# Changing a nanobody against a Pseudidiomarina DUF3718 protein

The target was a DUF3718 domain-containing protein from Pseudidiomarina.

Target sequence: MIGLGTAKKSLLTVMSTALLLTSGAVGAQPALATFGDDVALLFCSQVRHNNSQDFRNKLREYRLRIRDIYPRIRCNGESMIQFAHHSGSAEIGRFIANSVLIRDLYDVGDVSWARQLPQQNSIRQVIEERLQQVSQ

Starting nanobody, numbered sequentially along the chain: QVQLQESGGGLVQAGGSLRLSCAASGSISSIFAMGWYRQAPGKEREFVAGILSSGVTKYADSVKGRFTISRDNDTVYLQMNSLKPEDTAVYYCAAGDIPGESSGDGPPYWGQGTQVTVSS

Predicted structure:
């Protein structure tokens, strides 16, 4: 029995009284929080906490690997690695950068993004070290 | 784009059972989460049950022990046993990748709903 009680932050959105008709509204749409939305919110919050052990514990609780969720989750429109950097969460940023598939680093734009960082940045260094192992 | 097709609703007497199905199709290299929601007349749409691609499930307290969600690839089922008049509602299937934070930019995909009516 996993602690699914963390979903208590599932918000009733305006959609509960405003029907699906509002789905055509300009800009961001109010949406009824789904189970997947709650899971995404949880992991973005965990990135902000900068504690890799808590993050791993949550992955285990949901029986997920980081590679199962990484290409799907956006936090403030950014990848989890980019969000970790901007949140000051270097421990989590390095953990995720070491754990995801290299093709996902390319696909979500992390490689190009990391090259914009100072050369001493630890997340950049992890990404570049992993790229040096590609094809040998 | 993901399309959801619900089936299995209908009229049933209290104490009876129904099994809802929801098939997902379209651009769905992987559907991370699928679930069932319901809306009774005059009430807000509420969560009933959800299942992740990992197999982890979650249930609303009002249906625990009576309803079972299961998944076979991109089809999700809701077995509803010991139905009560209070379970009368339109049942909606939802599926989607995870949007970001709560202000999310991506839509979950919704079915058009299937009516479940439980009579005394």
């Amino acid at each position: 029995m996993i602690g699914l009680g963390t979903a208590k932050k599932s918000l009733l959105t305006v959609m509960s009284t405003a029907l699906l008709l509002t789905s055509g509204a300009v800009g961001a749409q109010p949406a009824l929080a789904t189970f997947g939305d709650d899971v995404a919110l949880l992991f973005c919050s965990q990135v902000r906490h900068n504690n890799s052990q808590d993050f791993r514990n949550k992955l285990r609780e949901y029986r997920l690997r980081i590679r199962d969720i990484y290409p799907r989750i956006r936090c403030n429109g950014e990848s989890m690695i980019q969000f970790a950097h901007h949140s000051g969460s270097a421990e989590i940023g390095r953990f995720i950068a070491n754990s995801v598939l290299i093709r996902d680093l390319y696909d979500v734009g992390d490689v190009s993004w990391a090259r914009q960082l100072p050369q001493q940045n630890s997340i950049r260094q992890v990404i570049e070290e992993r790229l040096q192992q590609v094809s040998q | 784009q993901v399309q959801l097709q619900e089936s299995g609703g209908g009229l049933v007497q209290a104490g009876g059972s129904l099994r809802l199905s929801c098939a997902a199709s379209g651009s769905i290299s992987s559907i991370f989460a699928m679930g069932w929601y319901r809306q009774a007349p005059g009430k807000e749409r509420e969560f009933v049950a959800g299942i992740l691609s990992s197999g982890v499930t979650k249930y609303a307290d009002s249906v625990k022990g009576r309803f079972t969600i299961s998944r076979d690839n991109d089809t999700v089922y809701l077995q509803m046993n010991s139905l009560k008049p209070e379970d009368t509602a339109v049942y909606y299937c939802a599926a989607g990748d995870i949007p970001g934070e709560s202000s999310g930019d991506g839509p979950p995909y919704w079915g058009q709903g299937t009516q479940v009516t439980v009579s005394s």

All structures and outcomes here were computed from models of the interface, not measured.

## Lysine in place of Pro99

Lysine in place of Pro99, in CDR3, greatly increased predicted affinity. Proline had rested against target Asp37, whereas lysine formed a backbone-to-backbone hydrogen bond with target Arg74. The pose shifted, bringing binder Ile98 against target Val39 and Arg72, and binder Lys58 against target Tyr62, while binder Leu52 left target Val39. Release from proline's rigid ring may explain part of the gain. This variant became the working design.

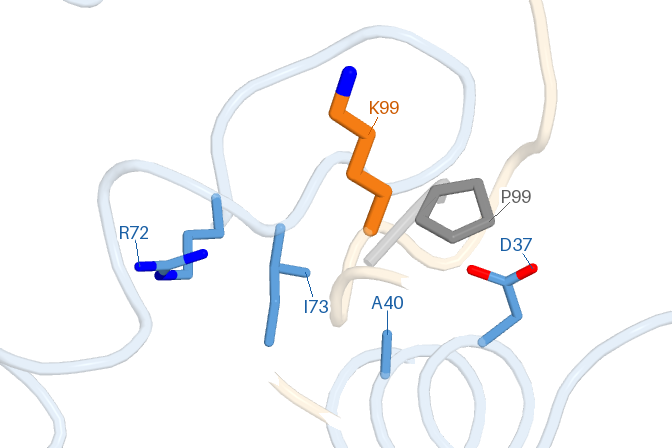
Lysine (orange) in place of Pro99 (gray), with target Asp37, Ala40, Arg72 and Ile73 (blue). The close-ups each come from a single predicted structure, whose polar contacts are dashed; the text goes by what most predictions agree on, which may be fewer bonds.

## Leucine in place of Phe32, valine in place of Ser54, glutamine in place of Glu101

The calculation strongly disfavored these changes, one in each CDR, and gave no reliable pose. Phe32 had touched target Leu64, Ile69 and Arg72, while Ser54 and Glu101 had hydrogen-bonded to the target backbone at Tyr62 and Gly77, respectively. Valine lacks serine's hydroxyl and leucine offers less surface than phenylalanine, but no single change could be blamed. None was kept.

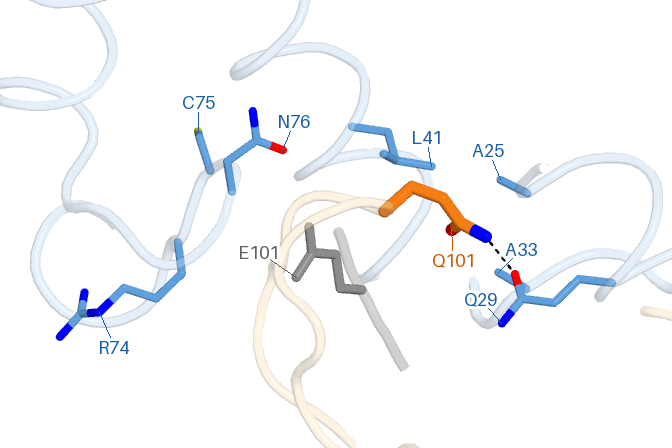
Glutamine in place of Glu101, with target residues including Arg74, Cys75 and Asn76.

## Valine in place of Gly50

Valine in place of Gly50, in CDR2, was predicted to be very harmful and was dropped. Glycine had only grazed target Phe35, and the variant could not be placed with confidence. A branched side chain may have crowded the space beside that ring.

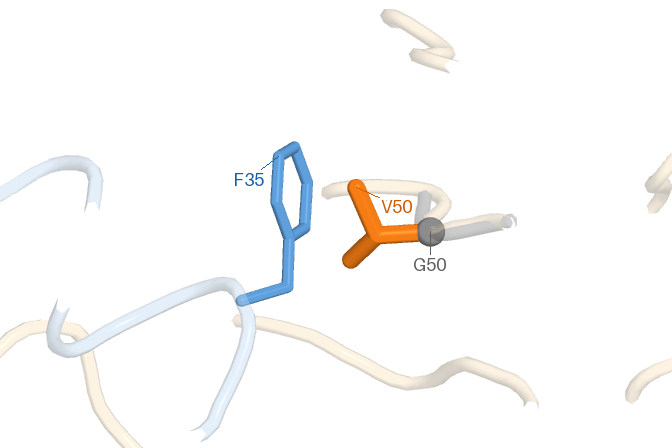
Valine in place of Gly50, overlaid on the earlier pose beside target Phe35.

## Glycine in place of Glu101

Predicted affinity decreased with glycine in place of Glu101, so glutamate stayed. Its hydrogen bond to the backbone of target Gly77 gave way to a faint contact with target Asp37. The pose shifted, and binder Lys99 lost its bond to target Arg74, suggesting that glutamate helped hold CDR3 in position.

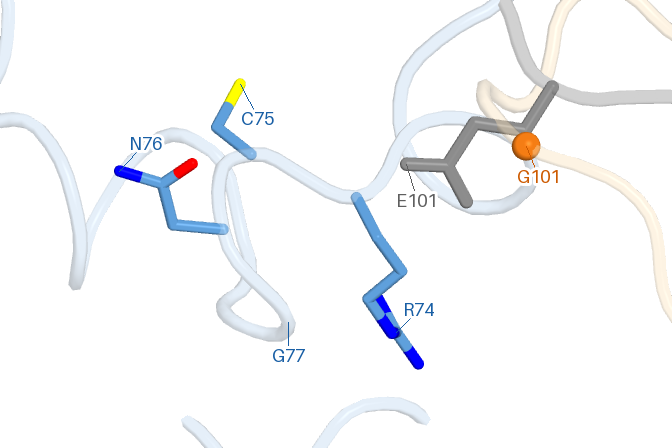
Glycine in place of Glu101, with target Arg74 through Gly77.

## Lysine in place of Phe32, glutamate in place of Lys99, leucine in place of Pro108

This combination was heavily disfavored and was set aside. No dependable pose emerged to show what became of Phe32's largely hydrophobic contacts, Lys99's backbone bond or Pro108's contact with target Thr34. Burying a charge at position 32, or bringing glutamate near the acidic target Asp37, could each have been costly.

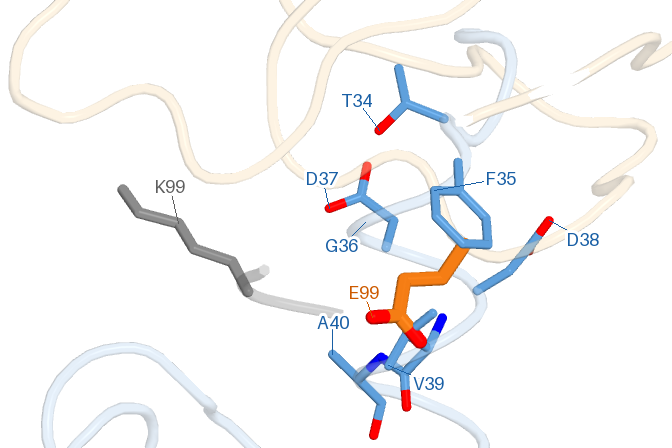
Glutamate in place of Lys99, overlaid on the earlier pose with target Thr34 through Ala40.

## Isoleucine in place of Phe32, threonine in place of Gly50, methionine in place of Leu52

Predicted affinity fell sharply with these changes, and the working design stood. In a different pose, residue 32 kept target Leu64 but exchanged Ile69 and Arg72 for Gly36 and Val39. Binder Met52 retained leucine's contact with target Tyr62 but not with Phe35, which binder Thr50 only brushed. Poorer coverage of that ring may have contributed.

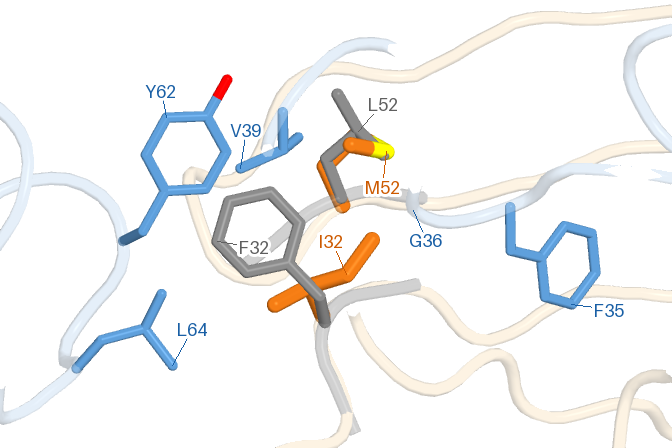
Isoleucine in place of Phe32 and methionine in place of Leu52, with the old binder overlaid on the new pose near target Phe35, Val39, Tyr62 and Leu64.

## Isoleucine in place of Leu52, threonine in place of Ser53, asparagine in place of Ser102

Together these changes were predicted to be helpful, and all entered the working design. In CDR2, Ile52 kept leucine's contacts with target Phe35 and Tyr62 and added Leu64. As the pose shifted, binder Ala33 reached target Phe35, and binder Phe32 gained target Gly36 and Val39 while losing Arg72. Positions 53 and 102 made no consistent contact before or after. A better hydrophobic fit was plausible, though isoleucine was never tested alone.

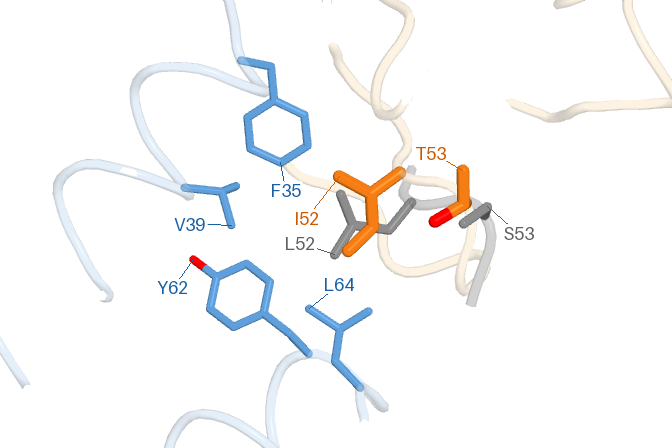
Isoleucine in place of Leu52 and threonine in place of Ser53, with target Phe35, Val39, Tyr62 and Leu64.

## Leucine in place of Gly55, leucine in place of Asp97, isoleucine in place of Pro108

This variant was strongly disfavored, lacked a trustworthy pose and was discarded. The backbone of Gly55 had hydrogen-bonded to target Arg63, Asp97 had formed a salt bridge with target Arg72, and Pro108 had lain against target Thr34. Leucine cannot pair with arginine's charge, which offered one possible explanation among several.

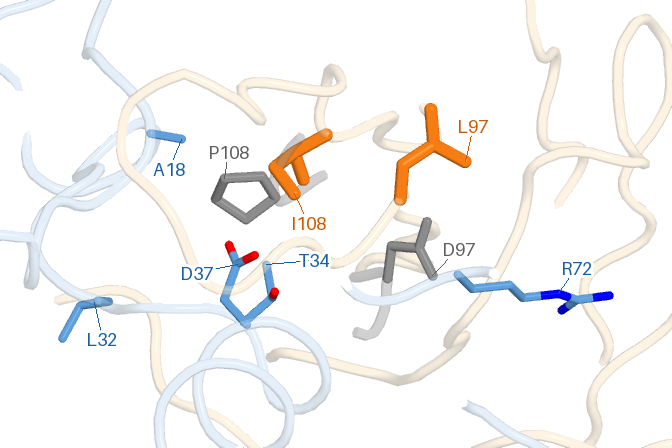
Isoleucine in place of Pro108 and leucine in place of Asp97, with target Leu32, Thr34, Asp37 and Arg72.

## Glutamine in place of Ser30, leucine in place of Ile98, aspartate in place of Pro108

The calculation favored this set, which was carried forward. In CDR3, Leu98 kept isoleucine's contacts with target Val39, Ala40, Ile69 and Ile73 and added Gly36 and Arg72. Asp108 traded proline's contact with target Thr34 for a salt bridge to target Lys8. In CDR1, Gln30 preserved a backbone hydrogen bond to target Arg72.

The pose also shifted. Binder Tyr37 moved its hydrogen bond from the backbone of target Phe35 to that of Ala33, binder Val56 gained target Phe35 as binder Phe47 lost it, and binder Ile52 left target Tyr62. Both fuller packing and the new charge pair may have helped.

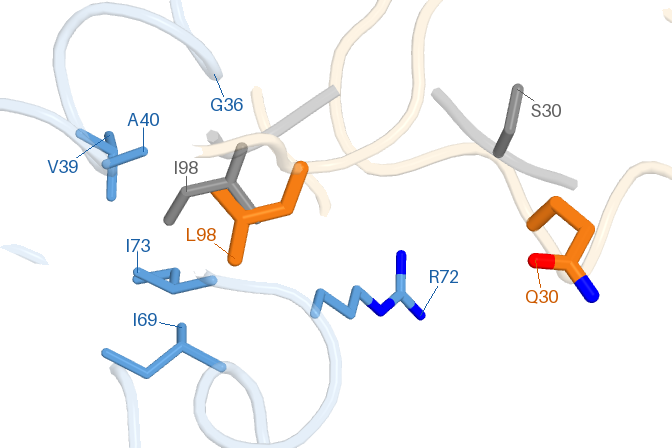
Leucine in place of Ile98 and glutamine in place of Ser30, with target Gly36, Val39, Ala40, Ile69, Arg72 and Ile73.

## Alanine in place of Gly50

Alanine in place of Gly50 caused a large drop in predicted affinity and was not kept. It touched target Phe35 more fully than glycine had, but binder Arg45, in the framework, lost target Leu32. Taken with the valine result, this suggested that even a methyl group was too much here.

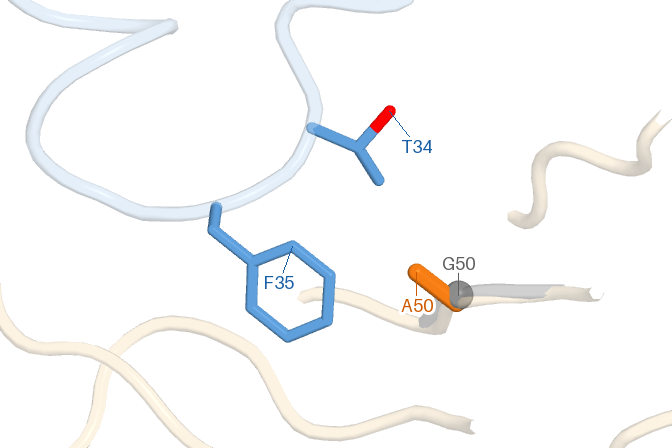
Alanine in place of Gly50, with the old binder overlaid on the new pose near target Thr34 and Phe35.

## Tyrosine in place of Ser54, glutamine in place of Val56, glutamine in place of Asp105

These changes were predicted to be very harmful, and the working design was retained. The pose was too uncertain to interpret. Removing Asp105's negative charge near target Asp37 might have eased repulsion. However, bulky tyrosine could have broken Ser54's bond to the target backbone, and polar glutamine may have suited target Phe35, Tyr62 and Arg63 less well than compact valine.

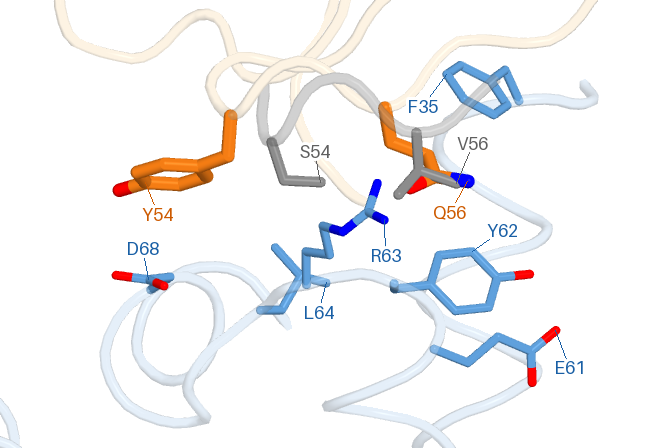
Glutamine in place of Val56 and tyrosine in place of Ser54, with target Phe35 and Glu61 through Leu64.

## Phenylalanine in place of Lys99

The calculation strongly disfavored phenylalanine in place of Lys99, so lysine remained. By now lysine only skimmed target Asp37, Ala40, Arg72, Ile73 and Arg74. Phenylalanine made similar light contacts, apart from Ala40, while binder Glu101 lost a hydrogen bond to the backbone of target Asn76. Lysine's charge may have complemented target Asp37, but the contacts did not fully explain so large a decline.

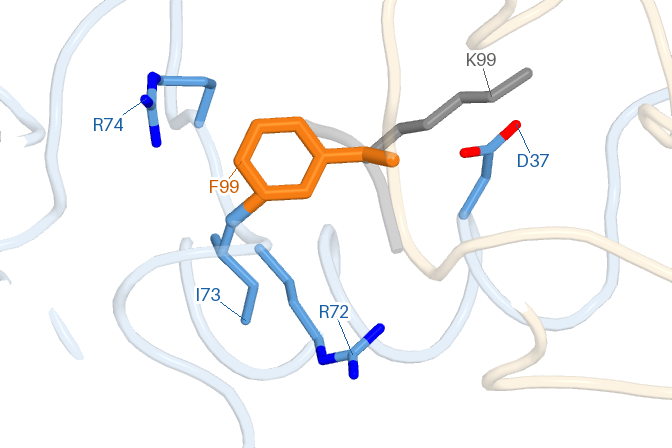
Phenylalanine in place of Lys99, with target Asp37, Arg72, Ile73 and Arg74.

## Valine in place of Gly55

With valine in place of Gly55, predicted affinity decreased steeply, and the change was rejected. This CDR2 glycine no longer had a consistent partner, whereas valine pressed against target Tyr62 and Arg63. In the shifted pose, binder Gln30 lost its bond to target Arg72, binder Phe32 exchanged target Gly36 and Val39 for Arg72, and binder Ile52 gained target Val39. The added local contact apparently came at the expense of CDR1's fit.

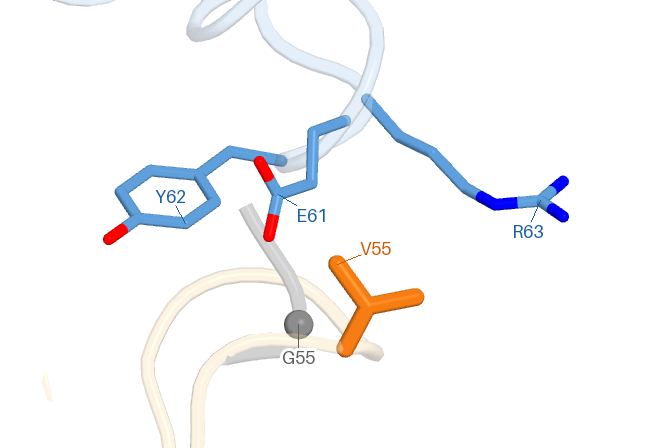
Valine in place of Gly55, with the old binder overlaid on the new pose near target Glu61, Tyr62 and Arg63.

## Alanine in place of Gly55, aspartate in place of Asn102, lysine in place of Pro107

This variant was heavily disfavored, yielded no credible pose and was left behind. Asn102 had lightly touched target Asn76 and Gly77, and Pro107 had sat against target Leu32 and Thr34. Losing proline's nonpolar ring or glycine's backbone freedom could have mattered, but the effects were inseparable.

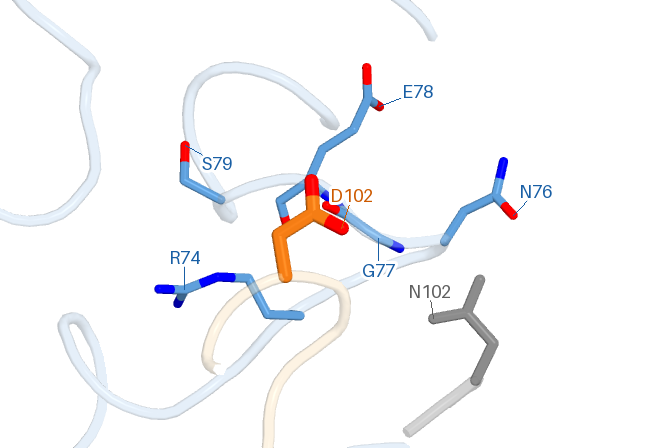
Aspartate in place of Asn102, overlaid on the earlier pose with target Arg74, Asn76, Gly77 and Glu78.

## Glutamate in place of Asp108

Glutamate in place of Asp108 was predicted to be harmful, and aspartate stayed. Despite the conserved charge, the salt bridge to target Lys8 disappeared. As the pose shifted, binder Val56 lost target Phe35, and binder Glu101 lost both its contact with target Cys44 and its salt bridge to Arg48. Side-chain length seemed to matter as well as charge.

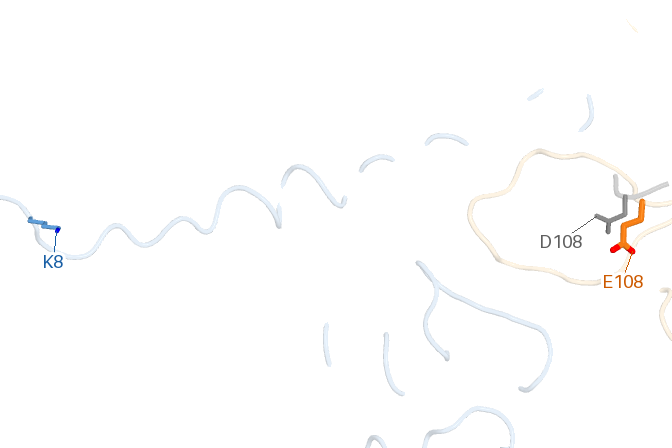
Glutamate in place of Asp108, with target Lys8.

## The final design

The best design carried Gln30, Ile52, Thr53, Leu98, Lys99, Asn102 and Asp108. Its interface was confidently modelled, and its predicted affinity was far above that of the starting nanobody.

Final sequence: QVQLQESGGGLVQAGGSLRLSCAASGSISQIFAMGWYRQAPGKEREFVAGIITSGVTKYADSVKGRFTISRDNDTVYLQMNSLKPEDTAVYYCAAGDLKGENSGDGPDYWGQGTQVTVSS

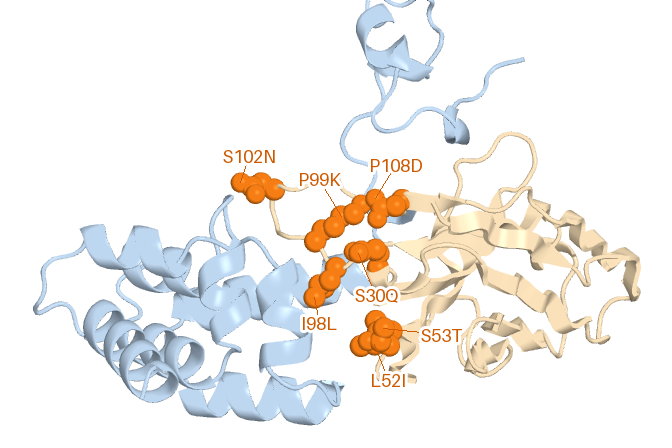
The final complex, with the target pale blue, the binder pale orange and the changed side chains as orange spheres.

## What this target wanted from a binder

The predictions favored a hydrophobic center. Binder Phe32 and Leu98 covered the target helices around Val39, binder Ile52 and Val56 met target Phe35, and binder Tyr37, Arg45, Pro107 and Trp110 gathered around target Leu32.

Around it, they favored matched charges: binder Lys58, Asp97, Glu101 and Asp108 paired with target Asp38, Arg72, Arg48 and Lys8, respectively. Small, polar binder Ser54 bonded to the target backbone.

Single changes gave the clearest evidence, supporting glycine at binder positions 50 and 55, lysine at 99, glutamate at 101 and aspartate at 108. The predictions argued against adding bulk at those glycines, putting proline or phenylalanine at 99, removing the side chain at 101 or lengthening the acid at 108.